The target is a PIN domain-containing protein.

Target sequence: MKLLLDTSFILELKKKNEMAIDALRRESEEAEDILVSSLTEYELLVGAYYLWLKKRDAGEKIWLDNLLTWLTVRELDERAIKRAAEIRAEALMEGVVLPDMDLLIAVTAEPPAKLLTFDEDHEKMKKLLEKKGVKVLFLNLKQS

Starting binder: EEELEEKLKIAQEFAAVAKEFKKMFKEARKEAKKSGNKDADREVRELRKAFVDFLIFFLDLFFDFDEELEEEEEE

All structures and changes in binding described here were predicted by computation rather than measured.

## Mutant 1

The binder's swaps were F to M at position 63, which had rested against target K16, and E to P at position 75, which had no lasting contact. Versus the starting design, the mutant was predicted to bind about equally well and was not kept. M63 reached target K14 as well as K16, suggesting that a flexible chain could stand in for the ring. P75 stayed clear of the target.

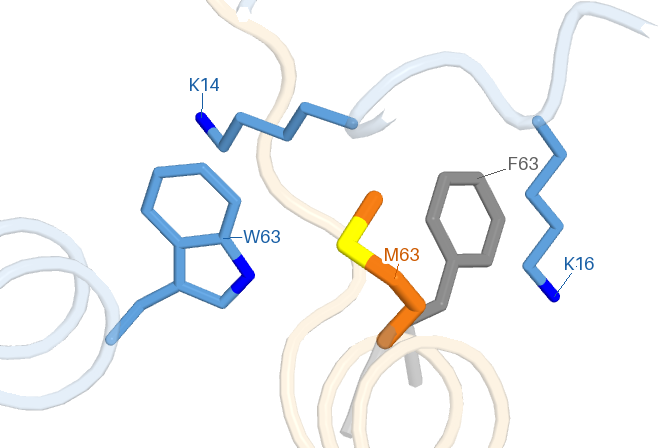
F to M at position 63 near target K14, K16 and W63, with the old side chain gray, the new one orange and target residues blue. Throughout, dashed lines are the polar contacts of just the one model drawn; the text follows the consensus of the predictions, so the two can differ.

## Mutant 2

This mutant combined K to N at position 22, I to E at position 56 and L to H at position 59. K22 had hydrogen-bonded to the backbone of target T69 and L71 and touched W70; I56 had met target I21 and R25, and L59 target W63. My read was a probable loss in predicted affinity, and the swaps were dropped. No reliable binding arrangement emerged. Shortening the lysine or making hydrophobic contacts polar could each have been responsible.

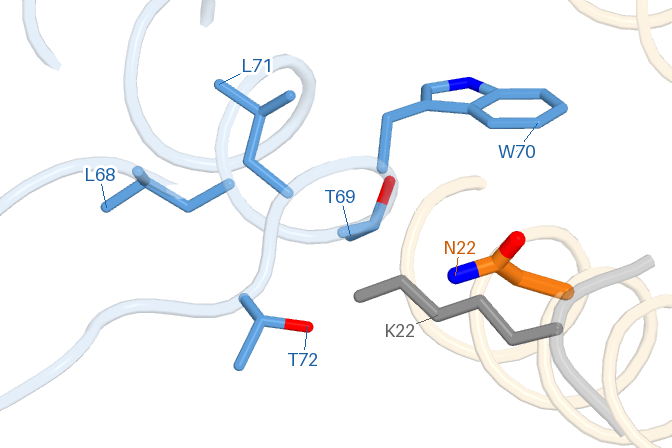
K to N at position 22, with target T69, W70 and L71.

## Mutant 3

The swap was E to K at position 70, where the binder had no consistent target contact. With it in place, the binder roughly matched the starting design in the model, and E70 stayed. The lysine lay near the like charge of target K14, apparently at little cost.

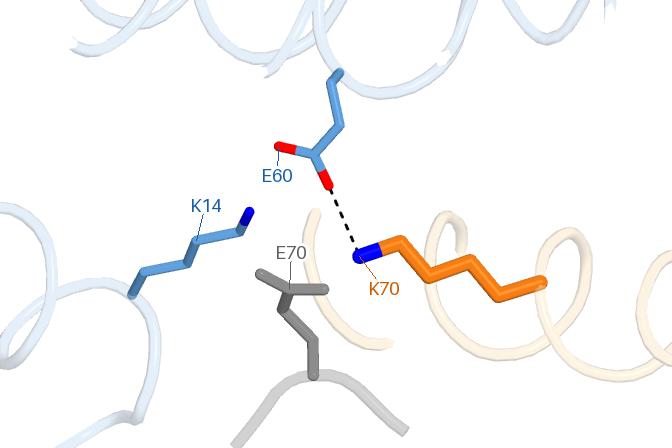
E to K at position 70 near target K14 and E60, with the old binder overlaid on the new pose.

## Mutant 4

The swaps were R to W at position 29, which had formed a salt bridge with target E32, and I to L at position 56, beside target I21 and R25. The mutant was predicted to bind better than the start and became the best design so far. W29 lay against target A31 and E32, L56 kept the same partners, and binder R48 gained a hydrogen bond to the A31 backbone. The broad ring or leucine's different branching may have improved the fit.

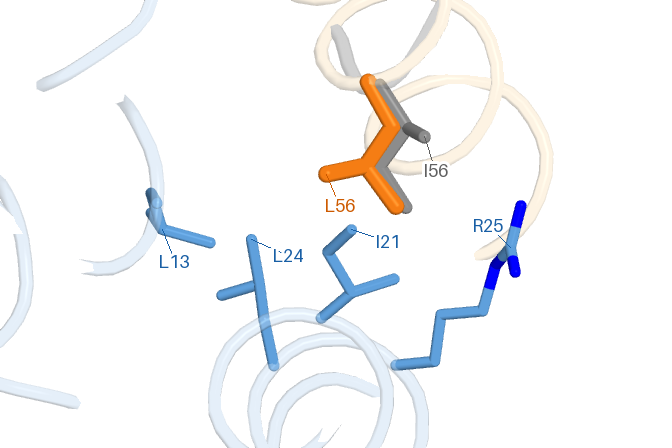
I to L at position 56, with target I21, L24 and R25.

## Mutant 5

This mutant carried A to N at position 15, R to M at position 48 and E to R at position 70. A15 had touched target T69, and E70 had grazed target K14. R48 had lain against target S28 and I34, hydrogen-bonding to the backbone of A31 and E32. I read the prediction as a likely gain in affinity, and all three swaps were carried forward.

N15 added hydrogen bonds to target N66 and W70, M48 kept the S28 and I34 contacts without the backbone bonds, and R70 met target L51. The binder shifted, bringing its L55 and L59 against target L67 while its A11 and F14 loosened from N66 and W70. The new bonds or the reseating could explain the gain.

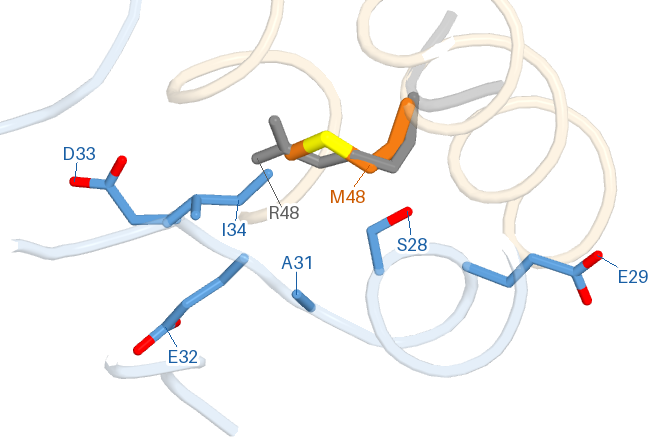
R to M at position 48, with target S28, A31, E32 and I34.

## Mutant 6

The swaps were A to L at position 11 and F to I at position 14, which had only brushed target N66 and W70, respectively. With both in place, the binder was modelled as roughly level with the best design so far, so neither was kept. Both contacts firmed up, but binder E73 approached the like-charged target D57, possibly offsetting any benefit.

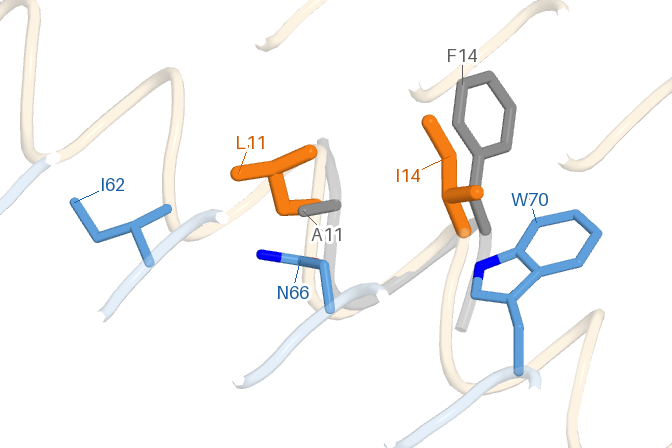
A to L at position 11 and F to I at position 14, with target I62, N66 and W70.

## Mutant 7

Here the swaps were L to I at position 8, which had touched target I62, and L to W at position 55, which had sat against target L67 and W70. Versus the best design so far, the mutant was expected to bind worse and was set aside. W55 additionally reached target L24 and L71, but I8 lost its contact and binder L59 left target W63. The bulky ring may have propped the neighboring helix surface away.

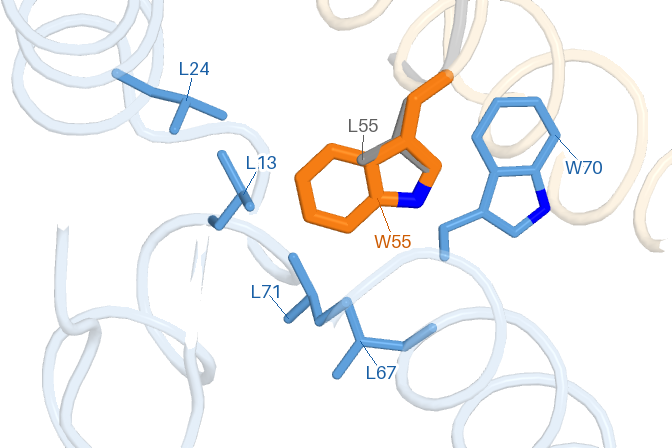
L to W at position 55, with target L24, L67, W70 and L71.

## Mutant 8

The swaps were F to L at position 62 and F to D at position 63. By this stage, binder F62 had no stable contact and F63 lay against target I62 and W63. My read was a probable rise in predicted affinity, and this became the best design so far. L62 settled against target W63 and N66, while D63 formed a salt bridge with target K16. The pair plausibly suited a boundary between hydrophobic and charged surface, though neither swap was tested alone.

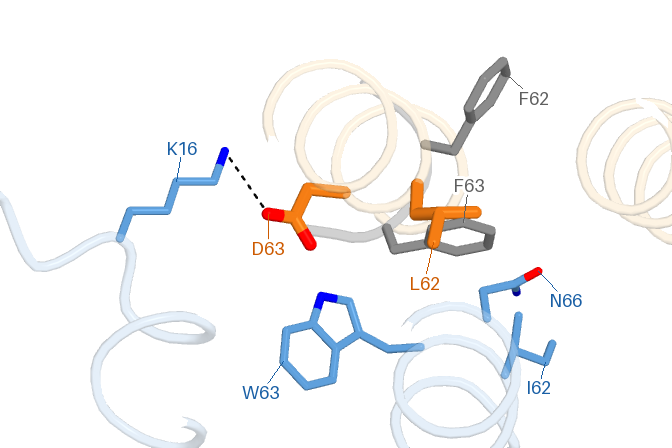
F to L at position 62 and F to D at position 63, with target K16, I62, W63 and N66.

## Mutant 9

This mutant paired W to H at position 29, beside target E32, with V to W at position 52, against target L24 and R25. With these in place, the binder fell far short of the best design so far in the model, and both were discarded. The binder could not be placed with confidence. Tryptophan may have been too large for valine's space, although the smaller ring at position 29 could also have contributed.

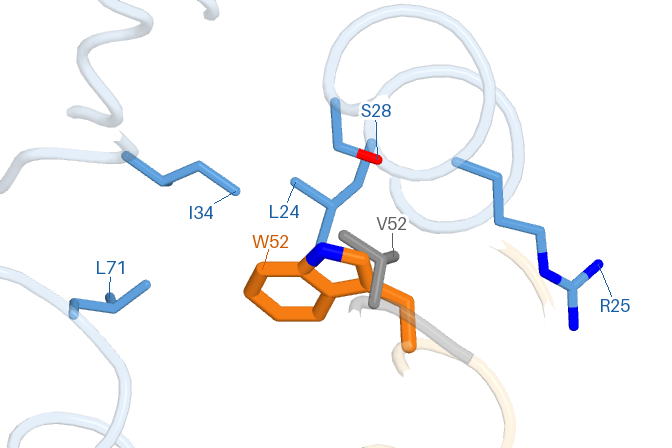
V to W at position 52, with target L24, R25 and S28.

## Mutant 10

The swap was R to I at position 45, which had leaned on target E29. Predicted binding was about equal to that of the best design so far, and R45 stayed. Isoleucine touched target E29 and E30, so a positive charge seemed unnecessary here despite the acidic neighbors.

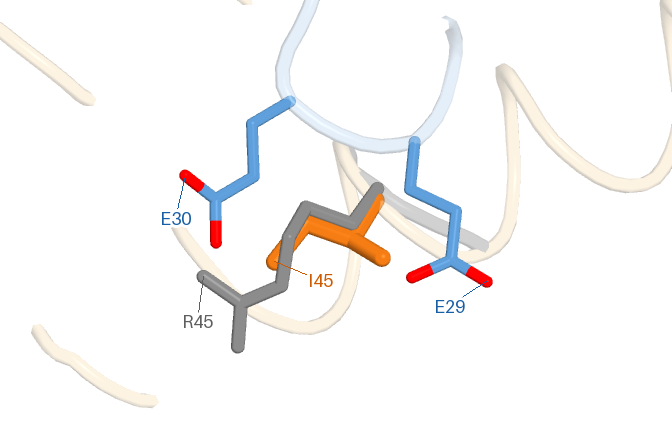
R to I at position 45, with target E29 and E30.

## Mutant 11

The swaps were K to I at position 22, V to I at position 52 and F to Q at position 58. K22 had bonded to the backbone of target T69 and L71 beside W70, V52 had met target L24 and R25, and F58 had covered target N66 and W70. I took the prediction as a likely drop in affinity, and none was kept.

The binder adopted a different pose. I22 touched target N66, T69 and W70 without the backbone bonds, I52 kept its partners, and Q58 hydrogen-bonded to N66 but left W70. That bond perhaps could not replace the lysine's anchoring and the aromatic contact.

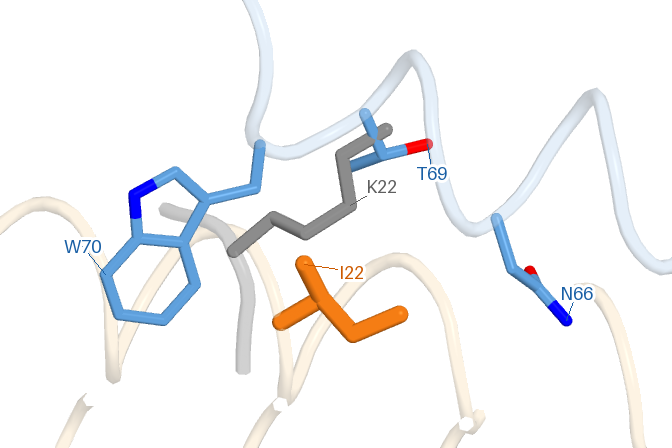
K to I at position 22 near target N66, T69 and W70, with the old binder overlaid on the new pose.

## Mutant 12

The swap was D to L at position 66, which had just skimmed target G59. With it in place, the binder outperformed the best design so far in the prediction and replaced it. L66 nestled against target G59, I62 and W63. Leucine probably covered this nonpolar patch in a way that a charged aspartate could not.

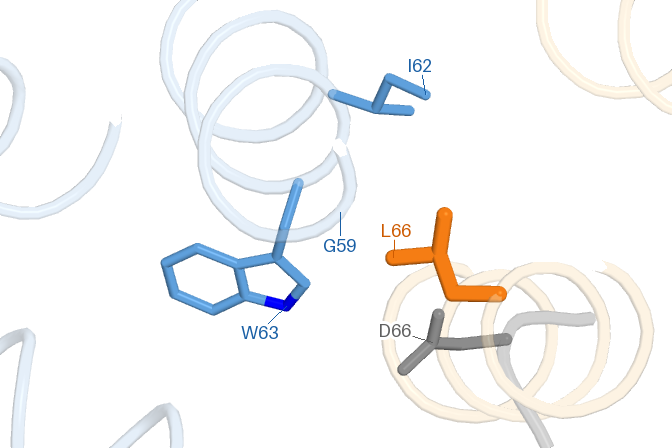
D to L at position 66, with target G59, I62 and W63.

## Mutant 13

The swap was K to H at position 33, a binder site with no persistent target contact. The mutant was computed to bind about as well as the best design so far and was not adopted. Histidine also stayed off the target, which likely explained the indifference.

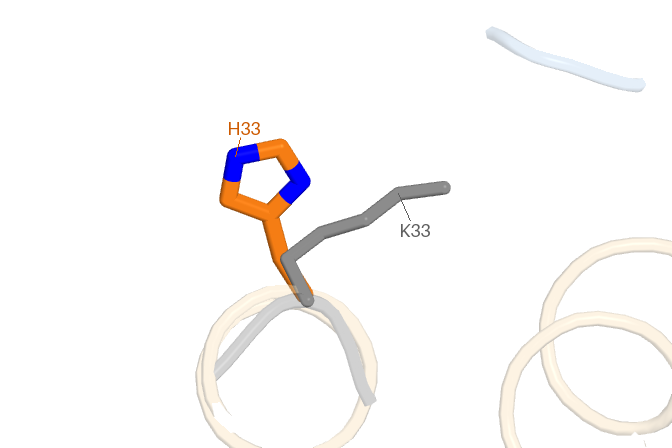
K to H at position 33, with no target residue near enough to draw.

## Mutant 14

The swap was F to G at position 51, whose ring had rested on target W70. My read was a large probable loss in predicted affinity, so F51 stayed. Glycine scarcely reached W70, binder F14 lost that contact too, and binder N15 rearranged its bonds around target N66 and T69. Removing the ring likely hollowed out the cluster around W70, and glycine may also have weakened the helix.

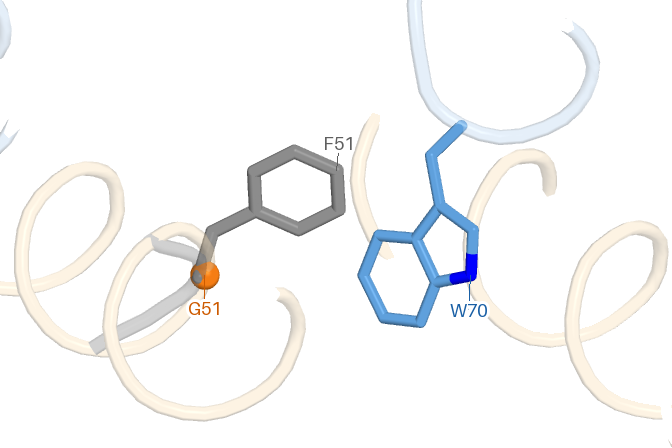
F to G at position 51, with target W70.

## Mutant 15

The swap was L to V at position 62, against target W63 and N66. With it in place, the binder's modelled binding roughly matched the best design so far, and leucine was retained. V62 kept both partners, though binder L66 slipped off target W63. A smaller hydrophobic side chain appeared sufficient.

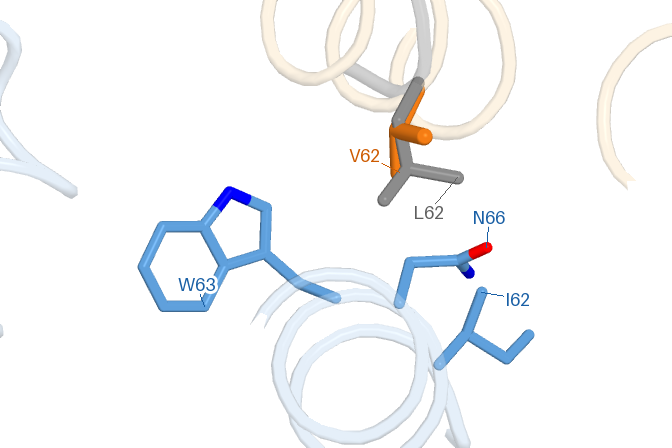
L to V at position 62, with target I62, W63 and N66.

## Mutant 16

The swap was F to S at position 51, again at the contact with target W70. Versus the best design so far, the mutant was predicted to bind far worse and was dropped. Serine hardly touched W70; binder F14 left it and N15 rearranged, while binder F21 moved against W70. Since serine fared much like glycine, the missing ring was a likelier cause than glycine's flexibility.

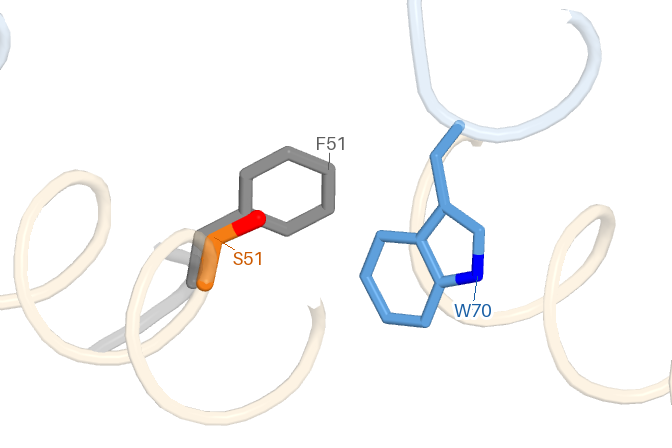
F to S at position 51, with target W70.

## The best design and what the target favored

Mutant 12 was the overall best, carrying the swaps from mutants 4, 5 and 8 along with its own. It had a confidently modelled interface and was predicted to bind far better than the start.

Final binder: EEELEEKLKIAQEFNAVAKEFKKMFKEAWKEAKKSGNKDADREVRELMKAFVDFLLFFLDLLDDFLEELREEEEE

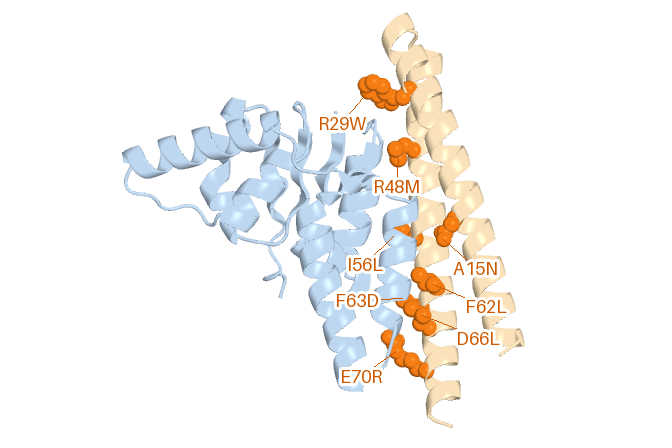
The final complex, with the target pale blue, the binder pale orange and side chains that differ from the start as orange spheres.

The predictions favored a hydrophobic cluster around target W70, built from binder F14, A18, F51, F54, L55 and F58. The clearest need was a large side chain such as phenylalanine at position 51. Next to this cluster, they favored leucines at binder positions 59, 62 and 66 over target W63 and its neighbors. L66 was the only gain traced to a single swap, and valine also served at position 62. Binder V52, L56 and M48 covered the target surface from I21 to I34 with modestly sized nonpolar chains, and W29 lay against target E32.

Polar contacts bordered these patches in the favored design. Binder K22 bonded to the backbone of target T69 and L71, and N15 to target N66 and W70. Binder D60 and D63 paired with target K16, D53 with target R25, and R70 with target D57. Their individual worth was not established, and the swaps tried at binder positions 33 and 45 made little difference.

The predictions argued most firmly against glycine or serine at binder position 51. More tentatively, because these swaps came in combinations, they disfavored tryptophan at 52 or 55, polar residues at 56, 58 or 59, and replacing K22.